Nanobody design against a dinitrogenase iron-molybdenum cofactor biosynthesis protein

Target sequence, from the Terrabacteria group: MRIAIPVQNNTKDTKVSTSFGRSPYFLIFDIKENVTQYIVNTAKDAQGGAGIKASQIIIDNKADVVITPQCGNNAYEVLKEAGIEVLESKGDIVEKNIIYYQNQKLNSLTDVHAGFHGAK

Starting nanobody: EVQLVESGGGLVQAGGSLRLSCVASGITLNDILHAWYRQPPGNERDWVATIFYGFEEDADSVKGRFTVSRDNAKNTLYLQMNSLEPEDTATYYCWDNSIKIWGQGTLVTVSS

This is the structural model for those sequences.
Amino acid sequence: MRIAIPVQNNTKDTKVSTSFGRSPYFLIFDIKENVTQYIVNTAKDAQGGAGIKASQIIIDNKADVVITPQCGNNAYEVLKEAGIEVLESKGDIVEKNIIYYQNQKLNSLTDVHAGFHGAK
Amino acid sequence: EVQLVESGGGLVQAGGSLRLSCVASGITLNDILHAWYRQPPGNERDWVATIFYGFEEDADSVKGRFTVSRDNAKNTLYLQMNSLEPEDTATYYCWDNSIKIWGQGTLVTVSS
């Protein structure tokens, strides 16, 4: 099980990024191996479609689940079509969100209010 | 052999306190995910509290009353339980997420 989280830095004290497609990094936590990796998000500087490009980076890094504060509709659909679960983060502490995931305390991002289309 | 052994359970009156211990052998406790679960009589096993890298989260039903901690030098996970209620009656288990093992459990009975 590999968890992907958009993060602001590549250090142990990093915080969850408020942007999915334009976050500086993705943190990948492998629960089975108890290993953390930081992946540079090369999509952050894209002229357009950063969310879709970031979704492909997540897929290429074999994430099974994404924990993020928000995600654009197109990026969400790419992730879902790839069989990746997308969950809404609670607060900006990475370690707490991993605890919440492990204990089934995170909601699917699709449980967020239906009227929101995101600032694209 | 890797084992987790819980202790400290027993009979306590409502409003009382207990401290549970979980001693690991065959593995070193570290900063990875460790948790307490409980199984009330006739019910499924429920999450109680987790510690991960010094961050702690508790289930809503015990928030403010229970505290999980870890002493790496003693290779021991603790659960401090205060303001106990009869609804806290359960067998308490510790859980190591890296090797996915349970302890044998320790019974806590809270009388009214």
């Amino acid at each position: 099980m590999r968890i992907a989280i958009p993060v602001q830095n590549n250090t142990k004290d990093t915080k969850v990024s408020t942007s999915f497609g334009r976050s500086p990094y993705f943190l990948i936590f492998d629960i089975k191996e108890n290993v953390t990796q930081y992946i540079v998000n090369t999509a952050k500087d894209a002229q357009g479609g950063a969310g879709i490009k970031a979704s492909q980076i997540i897929i290429d890094n074999k994430a099974d689940v994404v924990i993020t504060p928000q995600c654009g509709n197109n990026a969400y659909e790419v992730l879902k079509e790839a069989g990746i679960e997308v969950l809404e983060s609670k607060g900006d502490i990475v370690e707490k969100n991993i605890i919440y995931y492990q204990n089934q305390k995170l909601n699917s991002l699709t449980d967020v209010h239906a009227g929101f289309h995101g600032a694209k | 052999e890797v084992q987790l052994v819980e202790s400290g359970g027993g009979l306590v009156q409502a409003g009382g306190s207990l401290r549970l211990s979980c001693v690991a052998s065959g593995i070193t406790l570290n900063d990875i995910l460790h948790a307490w679960y409980r199984q009330p009589p006739g019910n499924e096993r429920d999450w109680v509290a987790t510690i991960f890298y010094g961050f702690e989260e508790d289930a809503d039903s015990v928030k403010g009353r229970f505290t999980v901690s870890r002493d790496n030098a003693k290779n021991t996970l603790y659960l401090q339980m205060n303001s106990l209620e009869p609804e806290d009656t359960a067998t308490y288990y510790c859980w190591d997420n890296s090797i996915k093992i349970w302890g044998q459990g320790t019974l806590v009975t809270v009388s009214s």

The site centers on a target helix bearing E95, K96, I98, I99, Y100, Q102 and N103, beside strand residues F29, N34 and T36. The starting nanobody meets it with all three CDR loops and framework residues Y37 and W47. All structures and binding outcomes here come from computation, and none is measured. Each candidate makes replacements in the incumbent, the best binder so far.

1. The first candidate combines I to L at position 32, L to I at 33, F to Y at 55 and E to D at 57. Binder I32 touches target N34, L33 touches Q102, F55 covers I93, E95 and K96, and E57 meets K96, I99 and Y100. Predicted affinity falls. No reliable pose emerges to show which of these conservative replacements is responsible.

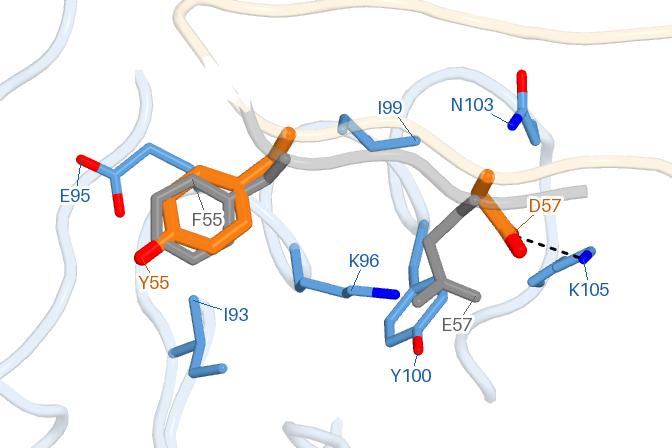
F to Y at 55 and E to D at 57 near target I93, E95, K96 and Y100, with old side chains gray, new ones orange and target residues blue. These views use one predicted model apiece and draw its polar contacts as dashes; some don't hold up in repeat predictions, and the text doesn't count them.

2. I to R at position 99 alters a CDR3 residue with no lasting target contact. Computed binding goes down. The binder can no longer be placed with confidence, and the contacts offer no explanation.

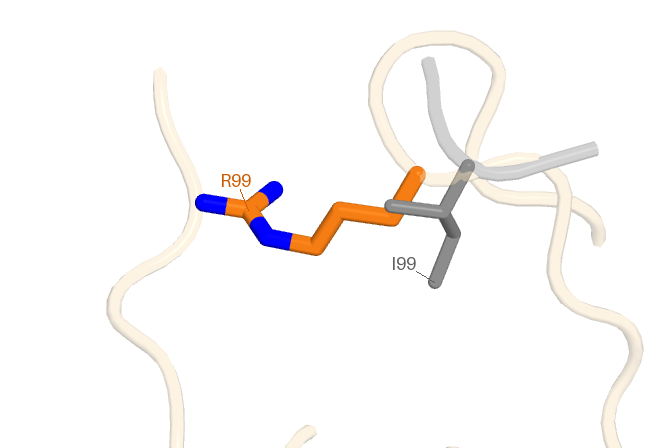
I to R at binder position 99, with no target residue close enough to draw.

3. Y to R at position 53 replaces a CDR2 ring resting on target E95. Predicted affinity rises, and this candidate becomes the incumbent. Arginine keeps that packing and adds a hydrogen bond to target T36, although binder W47 and T50 lose theirs to N103. A long, positive hydrogen-bond donor probably suits this spot between a hydroxyl and an acid.

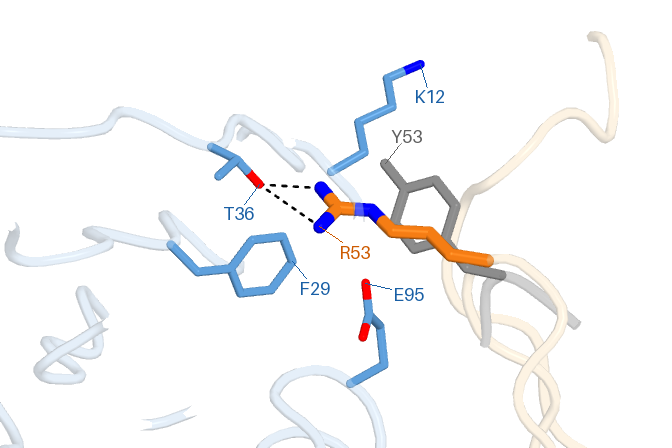
Y to R at 53 among target K12, F29, T36 and E95.

4. E to V at position 57 removes a CDR2 acid that forms a salt bridge with target K96, a hydrogen bond with Y100, and packing contacts with I99 and Y100. The replacement is computed to be favorable and is carried forward. Valine lies against all three residues, while the hydrogen bond to target N103 passes from binder Y37 to W47. The patch, including the lysine's carbon chain, may prefer a compact nonpolar partner to a charge that must shed water.

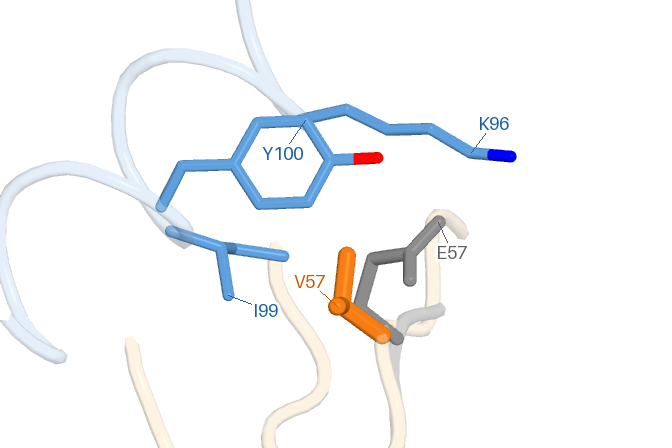
E to V at 57 against target K96, I99 and Y100.

5. I to R at position 99 returns on the new incumbent, where this binder isoleucine still has no stable partner. Predicted affinity is about the same, so the replacement is left out. Arginine finds no partner either. Binder L33 and N97 lose contact with target Q102, and W47 its hydrogen bond to N103, at no evident cost.

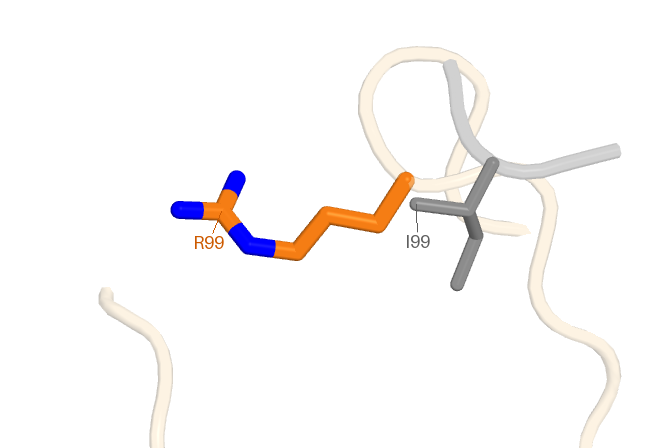
I to R at binder position 99, with no target residue in drawing range.

6. S to A at position 98 removes a CDR3 hydroxyl that makes no persistent target contact. Computed binding holds level and the incumbent stays. Alanine only grazes target K32, probably too lightly to matter.

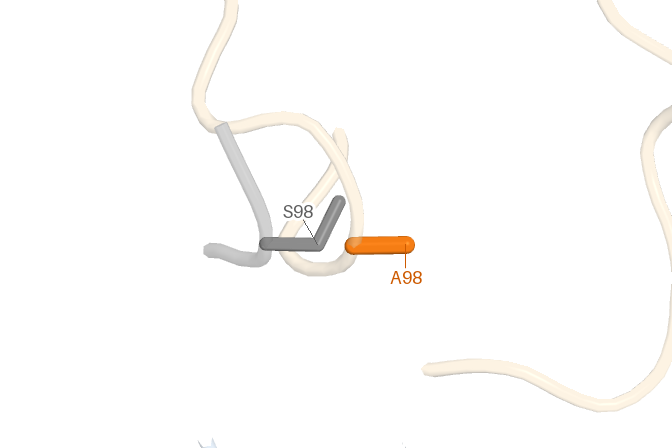
S to A at 98, with no target residue near enough to show.

7. T to Y at position 50 enlarges a CDR2 residue that sits against target I99. Predicted affinity falls sharply. Tyrosine touches both I99 and N103 of the target, so wider contact is no guarantee of improvement. The ring may be too bulky for the space beside the helix.

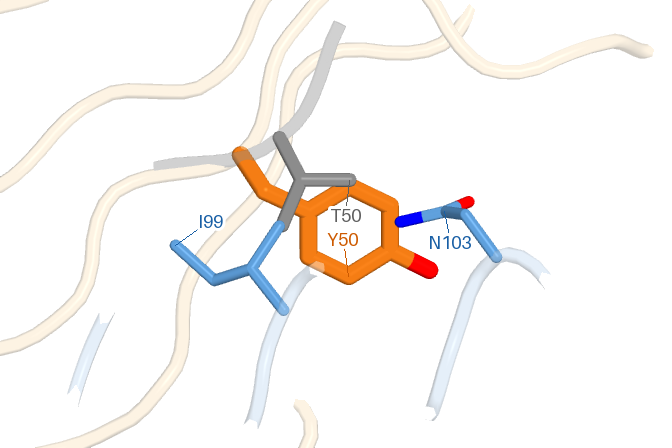
T to Y at 50 beside target I99 and N103.

8. This candidate joins N to D at position 30, L to F at 33, T to V at 50 and F to Y at 52. Binder N30 brushes target N34, L33 meets Q102, T50 meets I99, and F52 nests among F29, E95, I98 and I99. Computed binding goes far down. In a shifted pose, F33 reaches target F29, I98 and I99 and makes a backbone hydrogen bond with N34, while Y52 leaves I99 and bonds to T36. Binder Y37 gains contacts as W47 loses target N103 and K105. The larger rings may compete for one hydrophobic patch, though no replacement is isolated.

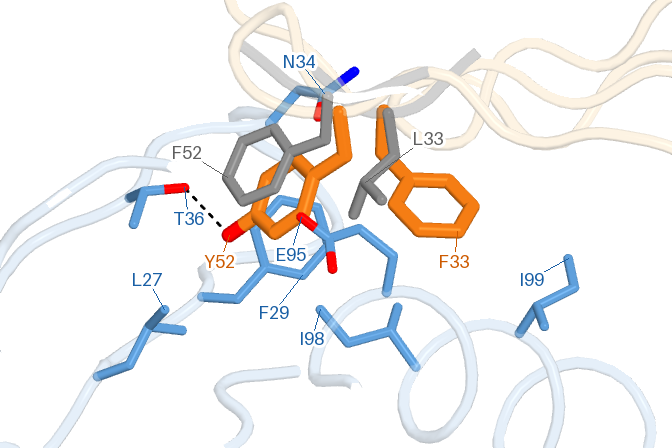
F to Y at 52 and L to F at 33 near target F29, N34, T36, I98 and I99, with the old binder overlaid on the new pose.

9. L to F at position 33 and F to Y at 52 now accompany T to A at 50. The old residues together touch target F29, E95, I98, I99 and Q102. The combination is computed to be strongly unfavorable. Binder F33 contacts target I99 and Q102, but Y52 lacks the contact with F29 and A50 scarcely reaches I99. Poorer packing at the center is a plausible cause, with the blame unresolved.

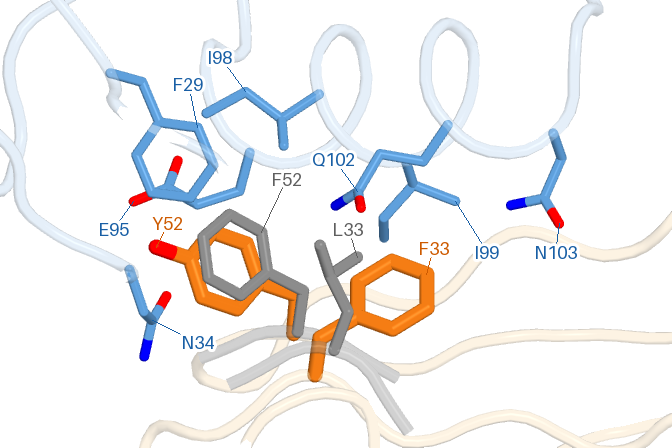
F to Y at 52 and L to F at 33 near target F29, I98, I99 and Q102.

10. The replacements are I to V at position 32, L to G at 33, F to I at 52 and N to V at 97. Binder I32 rests on target N34, L33 and N97 engage Q102, and F52 spans F29 and the helix. Predicted affinity falls. Binder I52 misses target F29, G33 has no regular contact, and V97 only skims Q102. Binder R53 gives up target T36 and, with D31, engages K12. Those new contacts apparently cannot offset the thinner packing.

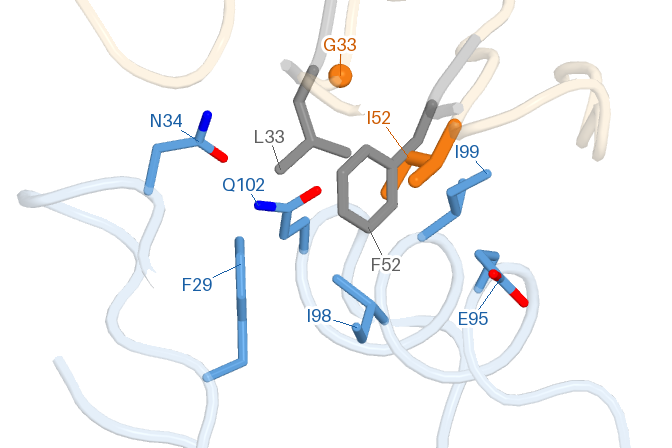
F to I at 52 and L to G at 33 near target F29, I98, I99 and Q102.

11. F to N at position 55 exchanges a CDR2 ring lying over target I93, E95 and K96 for a small amide. Computed binding is essentially unchanged, and F55 stays. Asparagine keeps target E95 and K96 but loses I93, suggesting that this loop contact contributes little.

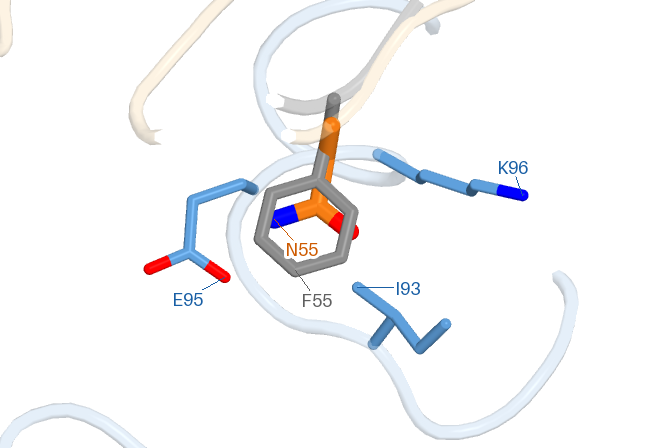
F to N at 55 beside target I93, E95 and K96.

12. T to M at position 50, F to L at 52 and F to P at 55 alter CDR2 residues that together cover target F29, I93, E95, K96, I98 and I99. Predicted affinity falls steeply. There is no dependable pose to inspect. Added length at 50, the lost ring at 52 and proline's backbone constraint could each contribute.

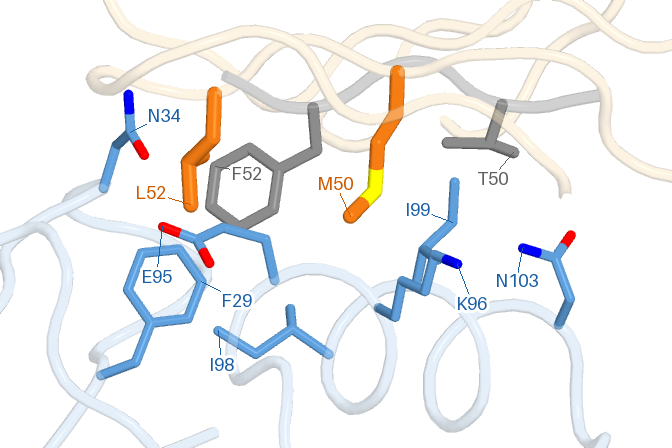
F to L at 52 and T to M at 50 near target F29, I98, I99 and N103.

13. V to L at position 57 lengthens the side chain against target K96, I99 and Y100. This is computed to be unfavorable. Leucine retains I99 and Y100, but both it and binder F55 lose target K96. Since valine beats glutamate and leucine alike, compact shape seems to matter as well as nonpolar character.

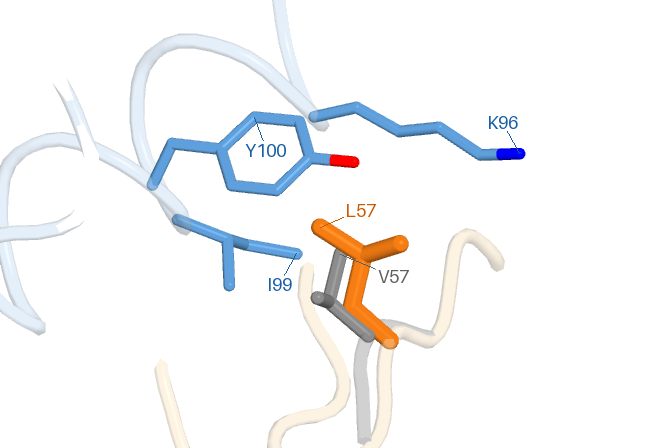
V to L at 57 against target K96, I99 and Y100.

14. G to E at position 54 adds an acid where CDR2 has no sustained target contact. Predicted affinity stays level, leaving the incumbent in place. Glutamate also goes unpartnered and probably faces solvent.

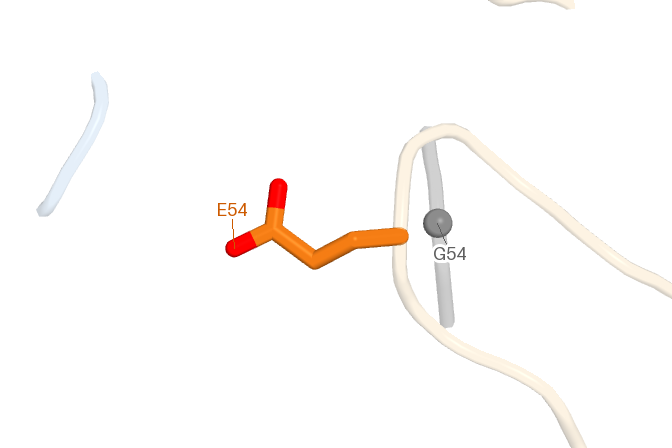
G to E at 54, with no target residue close enough to appear.

15. L to M at position 33, F to Y at 55 and I to R at 99 come together. Binder L33 touches target Q102, F55 covers I93, E95 and K96, and the binder's I99 has no regular partner. Computed binding goes up, and all three enter the incumbent. The new residues keep the same partners, while binder I32 loosens from target N34, so contacts do not explain the gain. Arginine alone is neutral in candidate 5, which hints at flexible methionine, the more polar tyrosine ring or a joint effect.

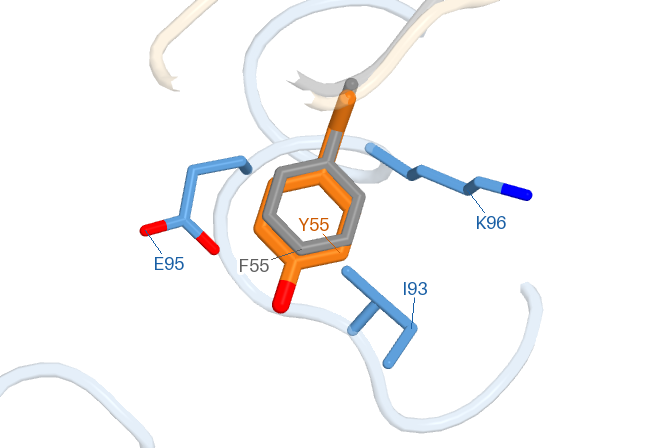
F to Y at 55 over target I93, E95 and K96.

16. T to V at position 50 swaps a hydroxyl for a methyl on the residue touching target I99. Predicted affinity falls. Valine keeps that contact and binder M33 and R53 gain packing, but N97 loses its hydrogen bond to target Q102. Threonine and valine are close in size, so polarity may matter, although the incumbent's T50 shows no steady hydrogen bond to the target.

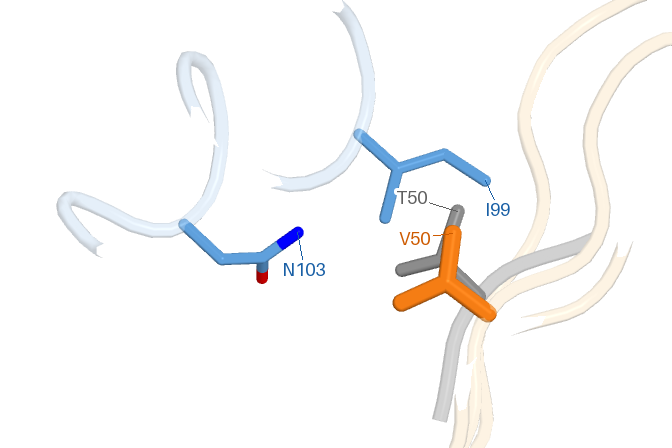
T to V at 50 beside target I99 and N103.

17. This candidate carries D to G at position 31, E to T at 56, N to V at 97 and S to A at 98. Binder N97 hydrogen-bonds to target Q102. The others make glancing contacts, D31 with target N34, E56 with K96, and S98 with I31, K32 and N34. The set is computed to be favorable and becomes the incumbent. V97 now packs against target Q102, while the rest remain peripheral. That packing or the removal of two negative charges may help, but their shares cannot be separated.

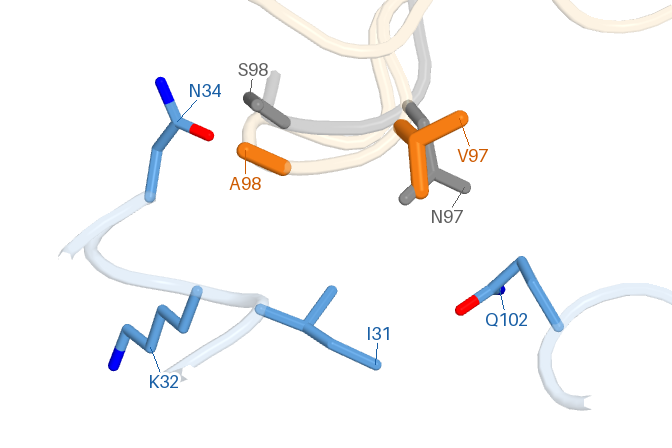
N to V at 97 and S to A at 98 near target I31, K32, N34 and Q102.

18. I to L at position 32 moves the branch point of a CDR1 residue that now just brushes target N34. Computed binding hardly moves, and isoleucine is retained. Leucine sits more firmly on N34, which suggests that this edge contact adds little.

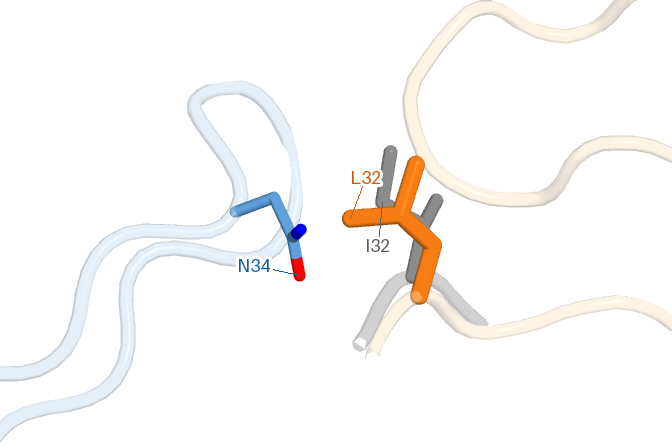
I to L at 32 next to target N34.

19. F to K at position 52 is combined with R to K at 53 and V to I at 57. Binder F52 covers target F29, E95, I98 and I99, R53 bonds to T36 and forms a salt bridge with E95, and V57 meets K96, I99 and Y100. Predicted affinity falls by a large margin. The binder adopts another pose, with K52 paired with target E77, I57 on target I52 and N74, and K53 unengaged. A charge facing the hydrophobic patch is a likely cause, though it is not tested alone.

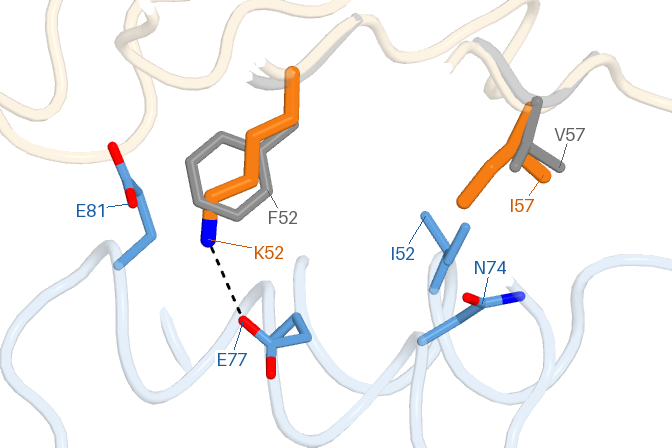
F to K at 52 and V to I at 57 near target I52, N74, E77 and E81, with the old binder overlaid on the new pose.

The best design is candidate 17, which also carries the replacements from candidates 3, 4 and 15. Its predicted affinity is far above that of the start, and its interface is modelled with confidence.

Final sequence: EVQLVESGGGLVQAGGSLRLSCVASGITLNGIMHAWYRQPPGNERDWVATIFRGYTVDADSVKGRFTVSRDNAKNTLYLQMNSLEPEDTATYYCWDVARKIWGQGTLVTVSS

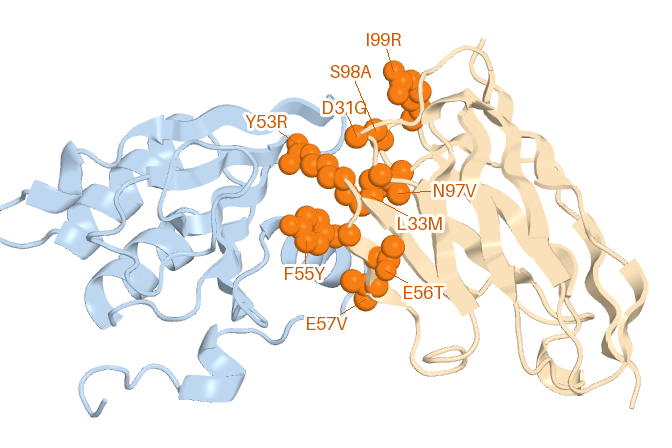
The whole final complex, with the target pale blue, the binder pale orange and side chains that differ from the start as orange spheres.

The predictions favor a binder whose CDR2 fits closely over the target helix and the neighboring strands. The clearest preferences are arginine at 53 for target T36 and E95, compact nonpolar valine at 57 for K96, I99 and Y100, and small, polar threonine at 50 for I99. Phenylalanine at 52 covers target F29, I98 and I99, and every candidate replacing it fares worse, though always with other replacements present.

Around this core, the favored design places M33 and V97 on target Q102, with M33 also reaching F29, and Y55 over I93, E95 and K96. Support for these three comes only from combinations, and position 55 also tolerates asparagine. Framework W47, never varied, holds target N103 and K105. Binder positions 32, 54 and 98 tolerate the single replacements tried. The predictions argue against tyrosine or valine at 50 and glutamate or leucine at 57 and, less directly, against a charge at 52 or pairing F33 with Y52.